Q: The target is a Bacteroidales protein annotated as an MHC class I antigen, possibly just one domain of it.

Target sequence: MEPRYVIILDFCIGVLNIIRLTDEEVKESEQYNDFEEYLSTWENKYGFRLNNCQWMTTENLNVYWYENGQEVSREQF

Starting antibody Fv: VH: QVQLQQSGPGLVKPSGTLSLTCAVSGASVTDADIWSWVRQSPGRGLEWIGGINSGRTTYYSPSLKSRVTMSVDQPKNQFSLHLTSVTAADTAVYYCARQHGYRQYWGQGTLVTVSS VL: DIQLTQSPSSLSVSVGDRVTITCRASQAIIYTLAWYQQKPGKAPKLLLYAADFLESGVPSRFSGSGSGTDFTLTISSLQPEDFATYYCQHVGAKTFFGGGTKVEIK

Predicted starting complex, target first:
Amino acid sequence: MEPRYVIILDFCIGVLNIIRLTDEEVKESEQYNDFEEYLSTWENKYGFRLNNCQWMTTENLNVYWYENGQEVSREQF
Amino acid sequence: QVQLQQSGPGLVKPSGTLSLTCAVSGASVTDADIWSWVRQSPGRGLEWIGGINSGRTTYYSPSLKSRVTMSVDQPKNQFSLHLTSVTAADTAVYYCARQHGYRQYWGQGTLVTVSS
Amino acid sequence: DIQLTQSPSSLSVSVGDRVTITCRASQAIIYTLAWYQQKPGKAPKLLLYAADFLESGVPSRFSGSGSGTDFTLTISSLQPEDFATYYCQHVGAKTFFGGGTKVEIK
Repeated sequence: MEPRYVIILDFCIGVLNIIRLTDEEVKESEQYNDFEEYLSTWENKYGFRLNNCQWMTTENLNVYWYENGQEVSREQF
Repeated sequence: QVQLQQSGPGLVKPSGTLSLTCAVSGASVTDADIWSWVRQSPGRGLEWIGGINSGRTTYYSPSLKSRVTMSVDQPKNQFSLHLTSVTAADTAVYYCARQHGYRQYWGQGTLVTVSS
Repeated sequence: DIQLTQSPSSLSVSVGDRVTITCRASQAIIYTLAWYQQKPGKAPKLLLYAADFLESGVPSRFSGSGSGTDFTLTISSLQPEDFATYYCQHVGAKTFFGGGTKVEIK
């Protein structure tokens, strides 16, 4: 499964980073033993400490916003 | 590149209202981040006044909560500070600030003097 | 709410000295601590964020350490341009600052 999107929840500061990888970055990631090792090289660039984050990758990404059990637009949320 | 530009009067009479505005370019005040005000008086250090998380949730310093309000003007991409019933103790340099993750970016500062 | 206690409140030091400034939080914070340098008439300048990440353009003689309640800013060899006041800050939904540490020429 291609890691097109990386989602990083930095729970120490309450930040959700959503990063779309370029084709070059996807290729670069393959040069590491695992994706976590690649991602740790991004700590300075994005200002997170991976040990204090939960992260995942996905090929496709959609974001839906809910308030009181009802889907709302991002603008209403 | 995000820029913060402050405006507002530098002189306020005792018992009056201090009002300052921060214009933001390069980012939307309602999309993300905490948009905040910090002040610094000559005899004291830095003091956080309050902040608005992406135009939705507002947090105030407990010591100022009864006298402070903050607001967002989305069409103008600005956020503002109002501090009522001012005294000489409120004389300070006021900064608006953007908190983006772990980092804080500061406006240029406005000296506000409370004097007759 | 979190109180930050900086020590010392002032230092008298010479160029070339190793300078250590501490910041103690009233309750545990993990890495949500920044350090600032401020010179008269200027806005504070960010030195370090997330406890020990060096901001771009800041000299490597500046370093940070600590977690939990005890944090330290170190200047390994003080330079003439480093005479200033230094502040720690807890960054979060609410923000809190230390009282500052003035570093002066001896």

Where is the site?

A: It lies mostly on loops: Phe11 to Ile13, Gly47 to Arg49, Asn51, Asn52, Glu67, Arg74, Gln76 and Phe77. Strands add Asp10, Val15 and Asn17, and helices add Glu43, Asn44 and Tyr46.

Target residues have no prefix, while H: and L: mark the antibody's heavy and light chains, each numbered sequentially. All structures and outcomes here are computed rather than measured. Each mutant is built on and compared with the reference, the best design so far.

Q: Rate H:G101D as positive, negative or null for affinity.

A: Strongly negative, by prediction. H:Gly101, in CDR-H3, only grazes target Ile13 and Val15, and with aspartate the complex has no reliable pose. A short, acidic side chain may be poorly tolerated beside these hydrophobic residues.

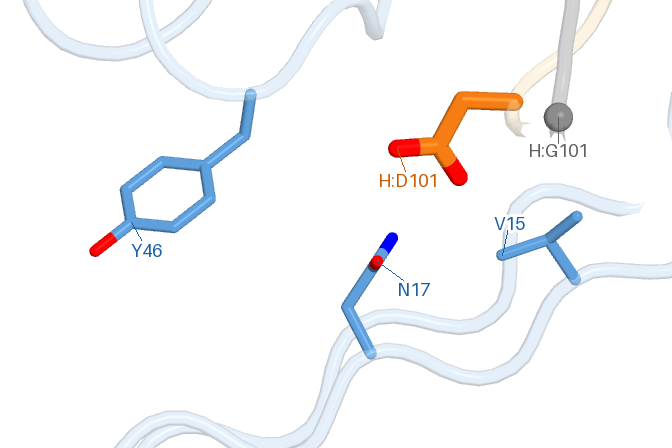
H:G101D laid onto the reference pose near target Val15, Asn17 and Tyr46, with the old side chain gray, the new one orange and target residues blue. The close-ups each come from a single predicted structure, whose polar contacts are dashed; only those that persist from model to model count as bonds in the text.

Q: What is the expected binding outcome of H:Y102R?

A: Probably much weaker binding. H:Tyr102 hydrogen-bonds to Asp10 and rests against Asp10 and Ile13. Arginine could in principle pair with the aspartate, but no dependable pose emerges, suggesting that opposite charge cannot replace the fit of the ring and its hydroxyl.

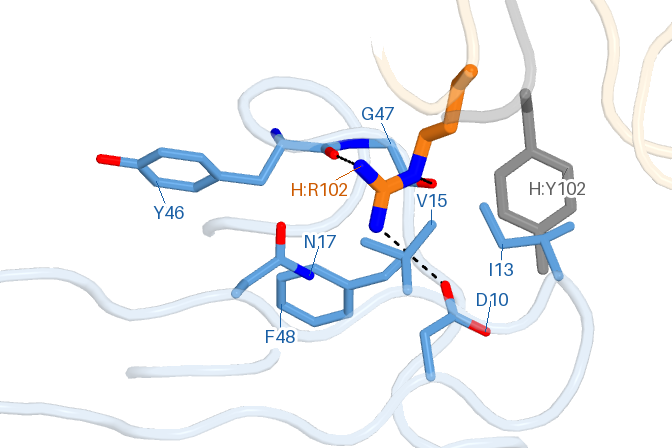
H:Y102R with target Asp10, Ile13 and Phe48.

Q: Would L:I30G disrupt binding to the target?

A: No, predicted binding is about the same. L:Ile30, in CDR-L1, leans on Cys12, whereas glycine makes no lasting contact. The isoleucine seems to contribute little.

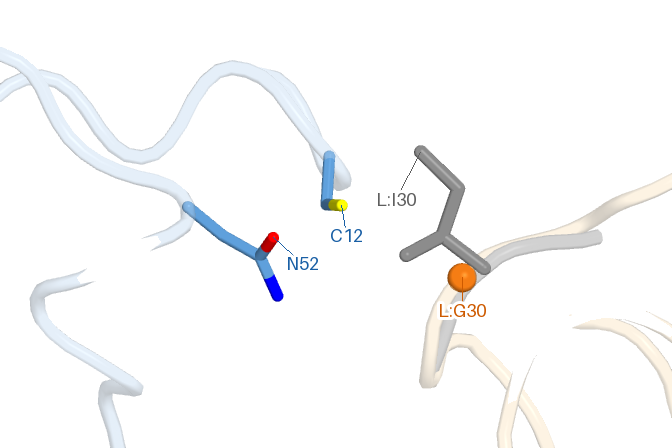
L:I30G with target Cys12 and Asn52.

Q: How does H:Y102F+L:Y31H rate for affinity?

A: Strongly negative, most likely. Phenylalanine lacks the hydroxyl that H:Tyr102 offers Asp10, and histidine shrinks the ring that L:Tyr31 lays against Arg49 and Asn52. The pose becomes uncertain, and either mutation could be responsible.

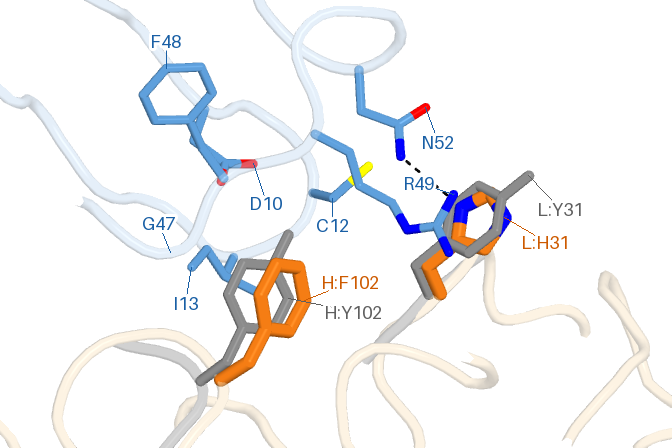
H:Y102F+L:Y31H with target Asp10, Ile13, Arg49 and Asn52.

Q: What outcome is expected for H:D31P?

A: Probably diminished binding. H:Asp31, in CDR-H1, forms a salt bridge with Arg74, which proline merely brushes. H:Arg56 also loses its hydrogen bond to the Gln76 backbone. H:Tyr102 gains one to Asn52, but that apparently does not make up for the lost charge pair.

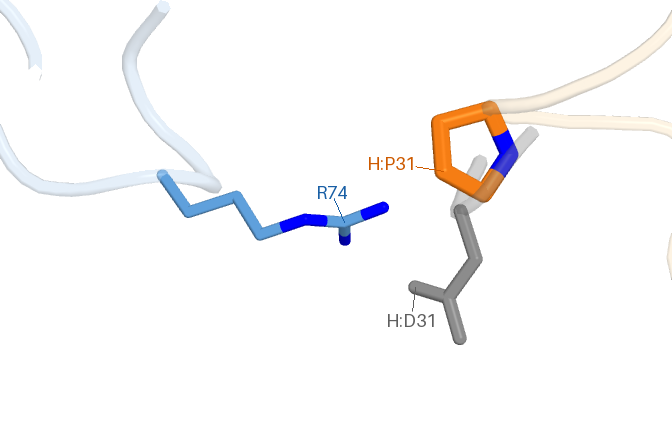
H:D31P with target Arg74.

Q: Would H:R56G disrupt binding?

A: Yes, it is predicted to. H:Arg56, in CDR-H2, hydrogen-bonds to the backbone of Gln76 and Phe77 and lies against Phe77. Glycine leaves no trustworthy pose, so the long side chain may help anchor the target's C-terminus.

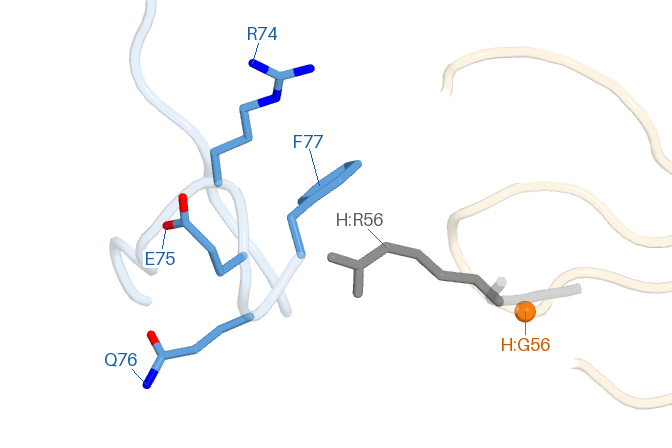
H:R56G with target Arg74, Gln76 and Phe77.

Q: Rate H:G101K for affinity.

A: Positive, most likely, and this mutant becomes the reference. Where glycine scarcely reaches the target, lysine packs against Val15 and Gly47 and hydrogen-bonds to Asn17 and the Tyr46 backbone. Its long carbon chain plausibly covers the nonpolar surface while delivering an amine to polar partners, which aspartate cannot do. H:Tyr102 also gains contacts with Phe48, Arg49 and Asn52, though some light-chain packing is lost.

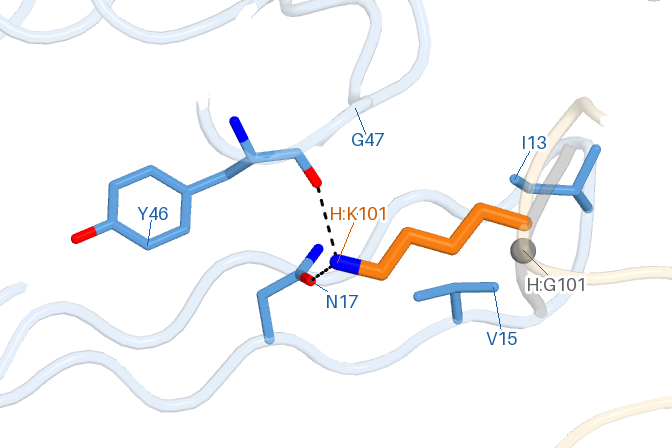
H:G101K with target Val15, Asn17, Tyr46 and Gly47.

Q: What is the expected outcome of H:R56S+H:K101W?

A: Probably far weaker binding, with no credible pose. The pair removes the contacts of H:Lys101 along with those of H:Arg56, which in this reference include a salt bridge to Glu67. Serine may be too short and tryptophan too bulky, but their effects cannot be separated.

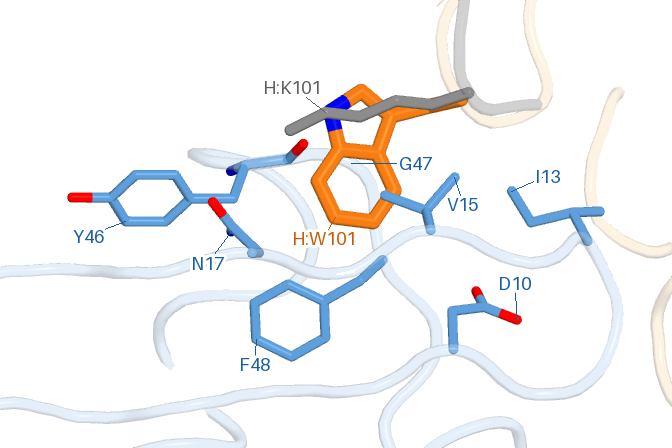
H:K101W with target Val15, Asn17, Tyr46 and Gly47.

Q: Would L:F53Y disrupt binding?

A: No, modelled binding looks undisturbed. L:Phe53, in CDR-L2, touches Glu43 and Arg49, and tyrosine keeps only Arg49. L:Tyr49 gains a hydrogen bond to Arg49 while the H:Arg56 salt bridge disappears, so gains and losses may cancel. The reference keeps phenylalanine.

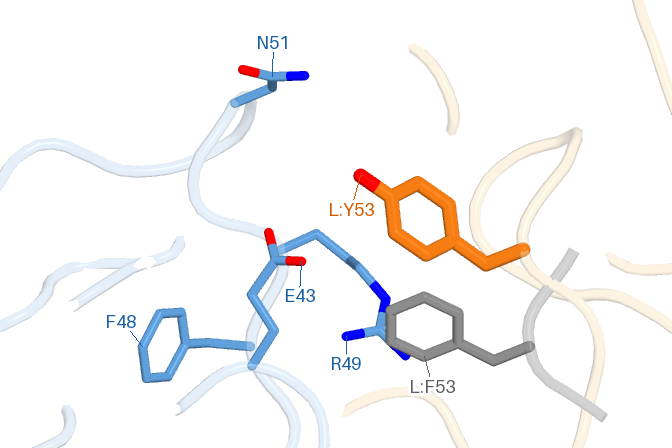
L:F53Y with target Glu43, Phe48 and Arg49.

Q: How does H:R56G+L:G92R rate?

A: Strongly negative for predicted affinity. In CDR-L3, L:Gly92 hardly meets Cys12, while arginine hydrogen-bonds to its backbone and packs against Ile13. However, H:Gly56 gives up Glu67 and Phe77, and H:Tyr102 loses Phe48, Arg49 and Asn52. H:R56G is already unfavorable alone, so the effect of L:G92R remains unknown.

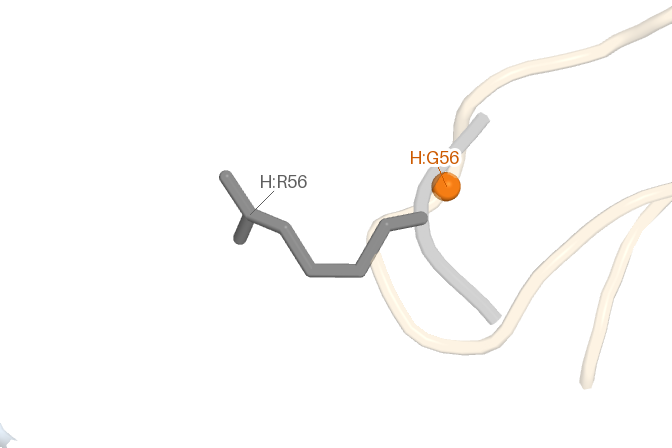
H:R56G with the reference binder laid onto the mutant's pose, and no target residue near enough to draw.

Q: What binding outcome is expected from H:Y102I?

A: Probably diminished binding. Isoleucine keeps contact with Ile13 and touches Gly47, but lacks tyrosine's hydrogen bonds to Asp10 and Asn52 and its packing against Phe48 and Arg49. H:Arg56 also loses Glu67 and ends up near the like-charged Arg74. Hydrophobicity alone seems insufficient at H:102.

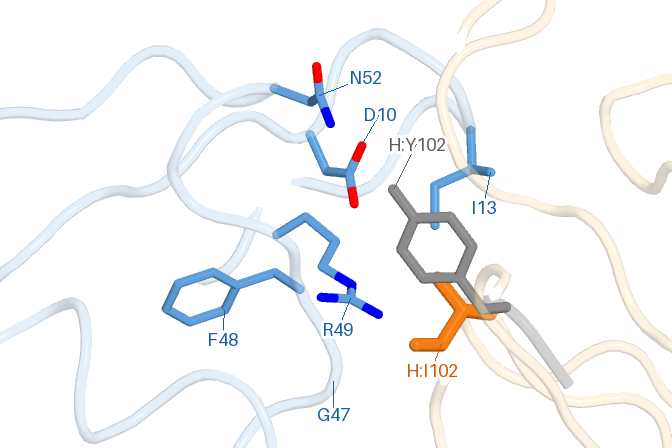
H:Y102I with target Asp10, Ile13, Gly47 and Asn52.

Q: Would L:I30R disrupt binding?

A: No, it is predicted to enhance binding, and it joins H:G101K in the reference. At this stage L:Ile30 touches Asn52 and bonds to it through its own backbone. Arginine instead lies along Phe11 and Cys12 and hydrogen-bonds to the Asn51 backbone, while L:Tyr31 picks up a backbone bond to Asn52. Since glycine here changes little, the benefit probably comes from arginine's reach and polar tip.

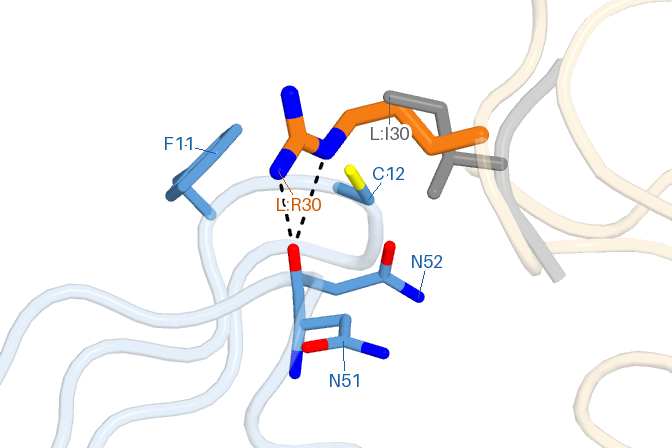
L:I30R with target Phe11, Cys12, Asn51 and Asn52.

Q: Rate H:N53D+L:A50N for affinity.

A: Negative, most likely. Neither residue at H:53 holds a contact with the target. L:Ala50 rests against Arg49, and asparagine adds hydrogen bonds to Arg49 and the Gly47 backbone. Meanwhile, H:Lys101 loses its bond to Tyr46, and H:Tyr102 loses Phe48 and Arg49. These contacts do not reveal which mutation causes the decline.

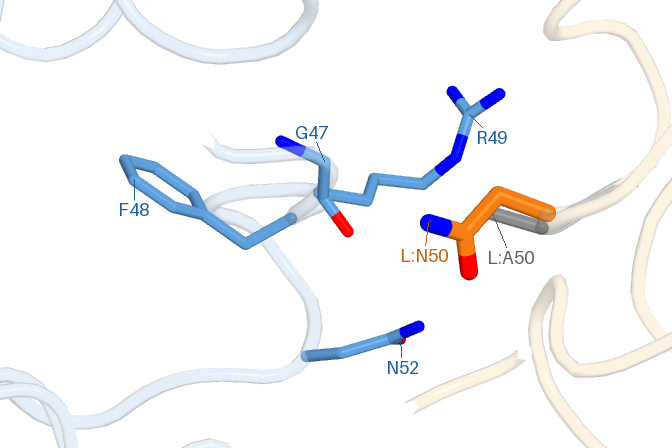
L:A50N with target Gly47, Phe48 and Arg49.

Q: What is the expected outcome of L:Y31E+L:A50N?

A: Probably improved binding, and both mutations enter the reference. L:Tyr31 lies against Arg49, Asn51 and Asn52, while glutamate keeps the Arg49 contact and hydrogen-bonds to Asn52. Its negative charge may suit the nearby arginine, though no salt bridge appears. L:Asn50 adds a bond from its backbone to Arg49, and H:Asp31 regains its salt bridge with Arg74.

H:Lys101 and H:Tyr102 lose the same contacts as with H:N53D+L:A50N, so those losses hardly explain that mutant's decline. Neither light-chain mutation appears alone, so the credit belongs to the pair.

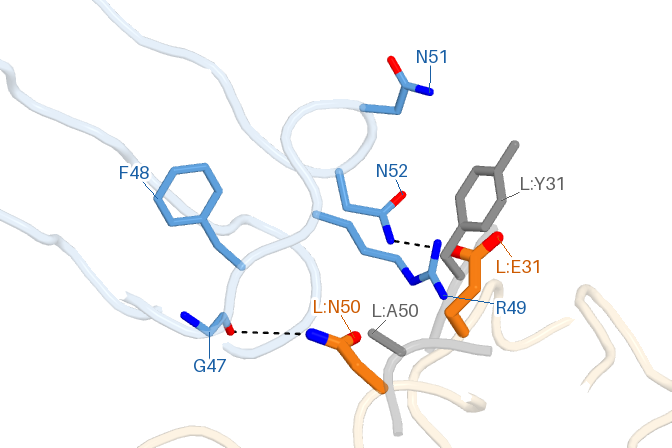
L:Y31E+L:A50N with target Arg49, Asn51 and Asn52.

Q: Would L:R30L+L:N50S disrupt binding?

A: Yes, predicted binding is weaker. Leucine keeps Cys12 but loses arginine's contact with Phe11 and its hydrogen bond, which now goes to Asn52. Serine preserves the backbone bond to Arg49 without asparagine's packing, and H:Asp31 lets go of Arg74. Both shorter side chains seem to cover less of the target, and either may account for the drop.

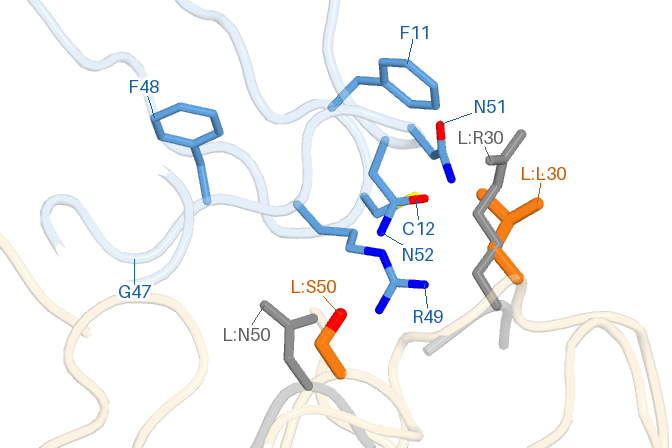
L:R30L+L:N50S with target Phe11, Cys12, Arg49 and Asn52.

Q: How does H:R56E rate for affinity?

A: Negative, most likely. Glutamate forfeits the salt bridge to Glu67 and the bond to the Phe77 backbone, and only skims Phe77. The link between H:Asp31 and Arg74 goes too. As with glycine, losing arginine's length and positive charge probably loosens this edge of the interface.

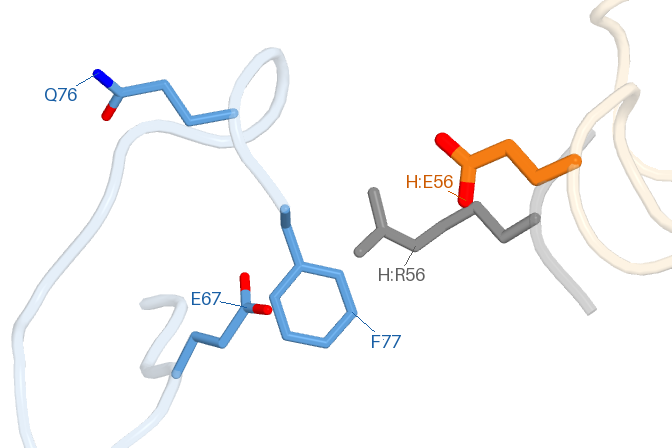
H:R56E with target Glu67, Gln76 and Phe77.

Q: What outcome is expected for L:F53Y on the current reference?

A: Probably unchanged binding, so phenylalanine stays. Both rings lie against Gly47, Phe48 and Arg49. Tyrosine trades the Glu43 contact for a hydrogen bond to the Phe48 backbone, with no evident net benefit.

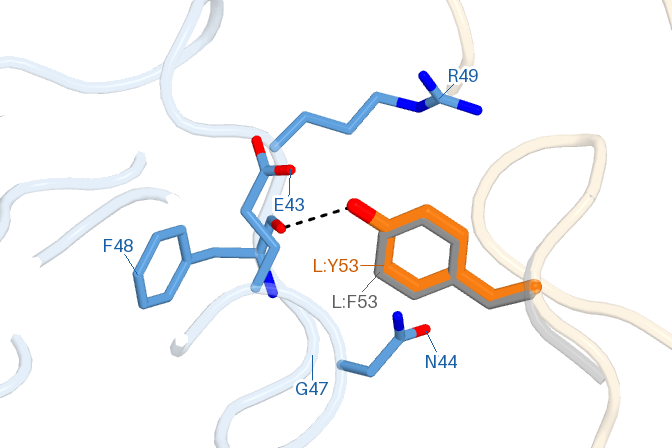
L:F53Y with target Glu43, Gly47, Phe48 and Arg49.

Q: Which design is best overall?

A: The one carrying H:G101K+L:I30R+L:Y31E+L:A50N. It is predicted to bind far better than the starting design, with a confidently modelled interface.

Its sequence: VH: QVQLQQSGPGLVKPSGTLSLTCAVSGASVTDADIWSWVRQSPGRGLEWIGGINSGRTTYYSPSLKSRVTMSVDQPKNQFSLHLTSVTAADTAVYYCARQHKYRQYWGQGTLVTVSS VL: DIQLTQSPSSLSVSVGDRVTITCRASQAIRETLAWYQQKPGKAPKLLLYNADFLESGVPSRFSGSGSGTDFTLTISSLQPEDFATYYCQHVGAKTFFGGGTKVEIK

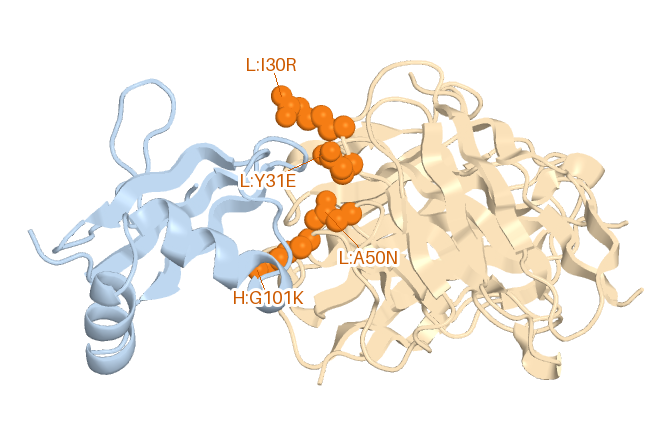
The whole final complex, with the target pale blue, the binder pale orange and side chains that differ from the start as orange spheres.

Q: What does this target want from a binder?

A: The predictions favor long side chains that both pack and hydrogen-bond: lysine at H:101 for Val15 and Asn17, arginine at L:30 for Phe11, Cys12 and Asn52, and arginine at H:56 for Glu67 and Phe77. They also favor tyrosine at H:102, against Asp10 and Ile13.

The target's arginines are met by acids, Arg74 by H:Asp31 and Arg49 by L:Asp52, although the latter is never varied. Around Arg49 and Asn52, L:Glu31 and L:Asn50 are favored together, and either phenylalanine or tyrosine serves at L:53.

The predictions argue against aspartate at H:101, proline at H:31, replacing H:Tyr102 with arginine or isoleucine, and shortening H:Arg56 or reversing its charge.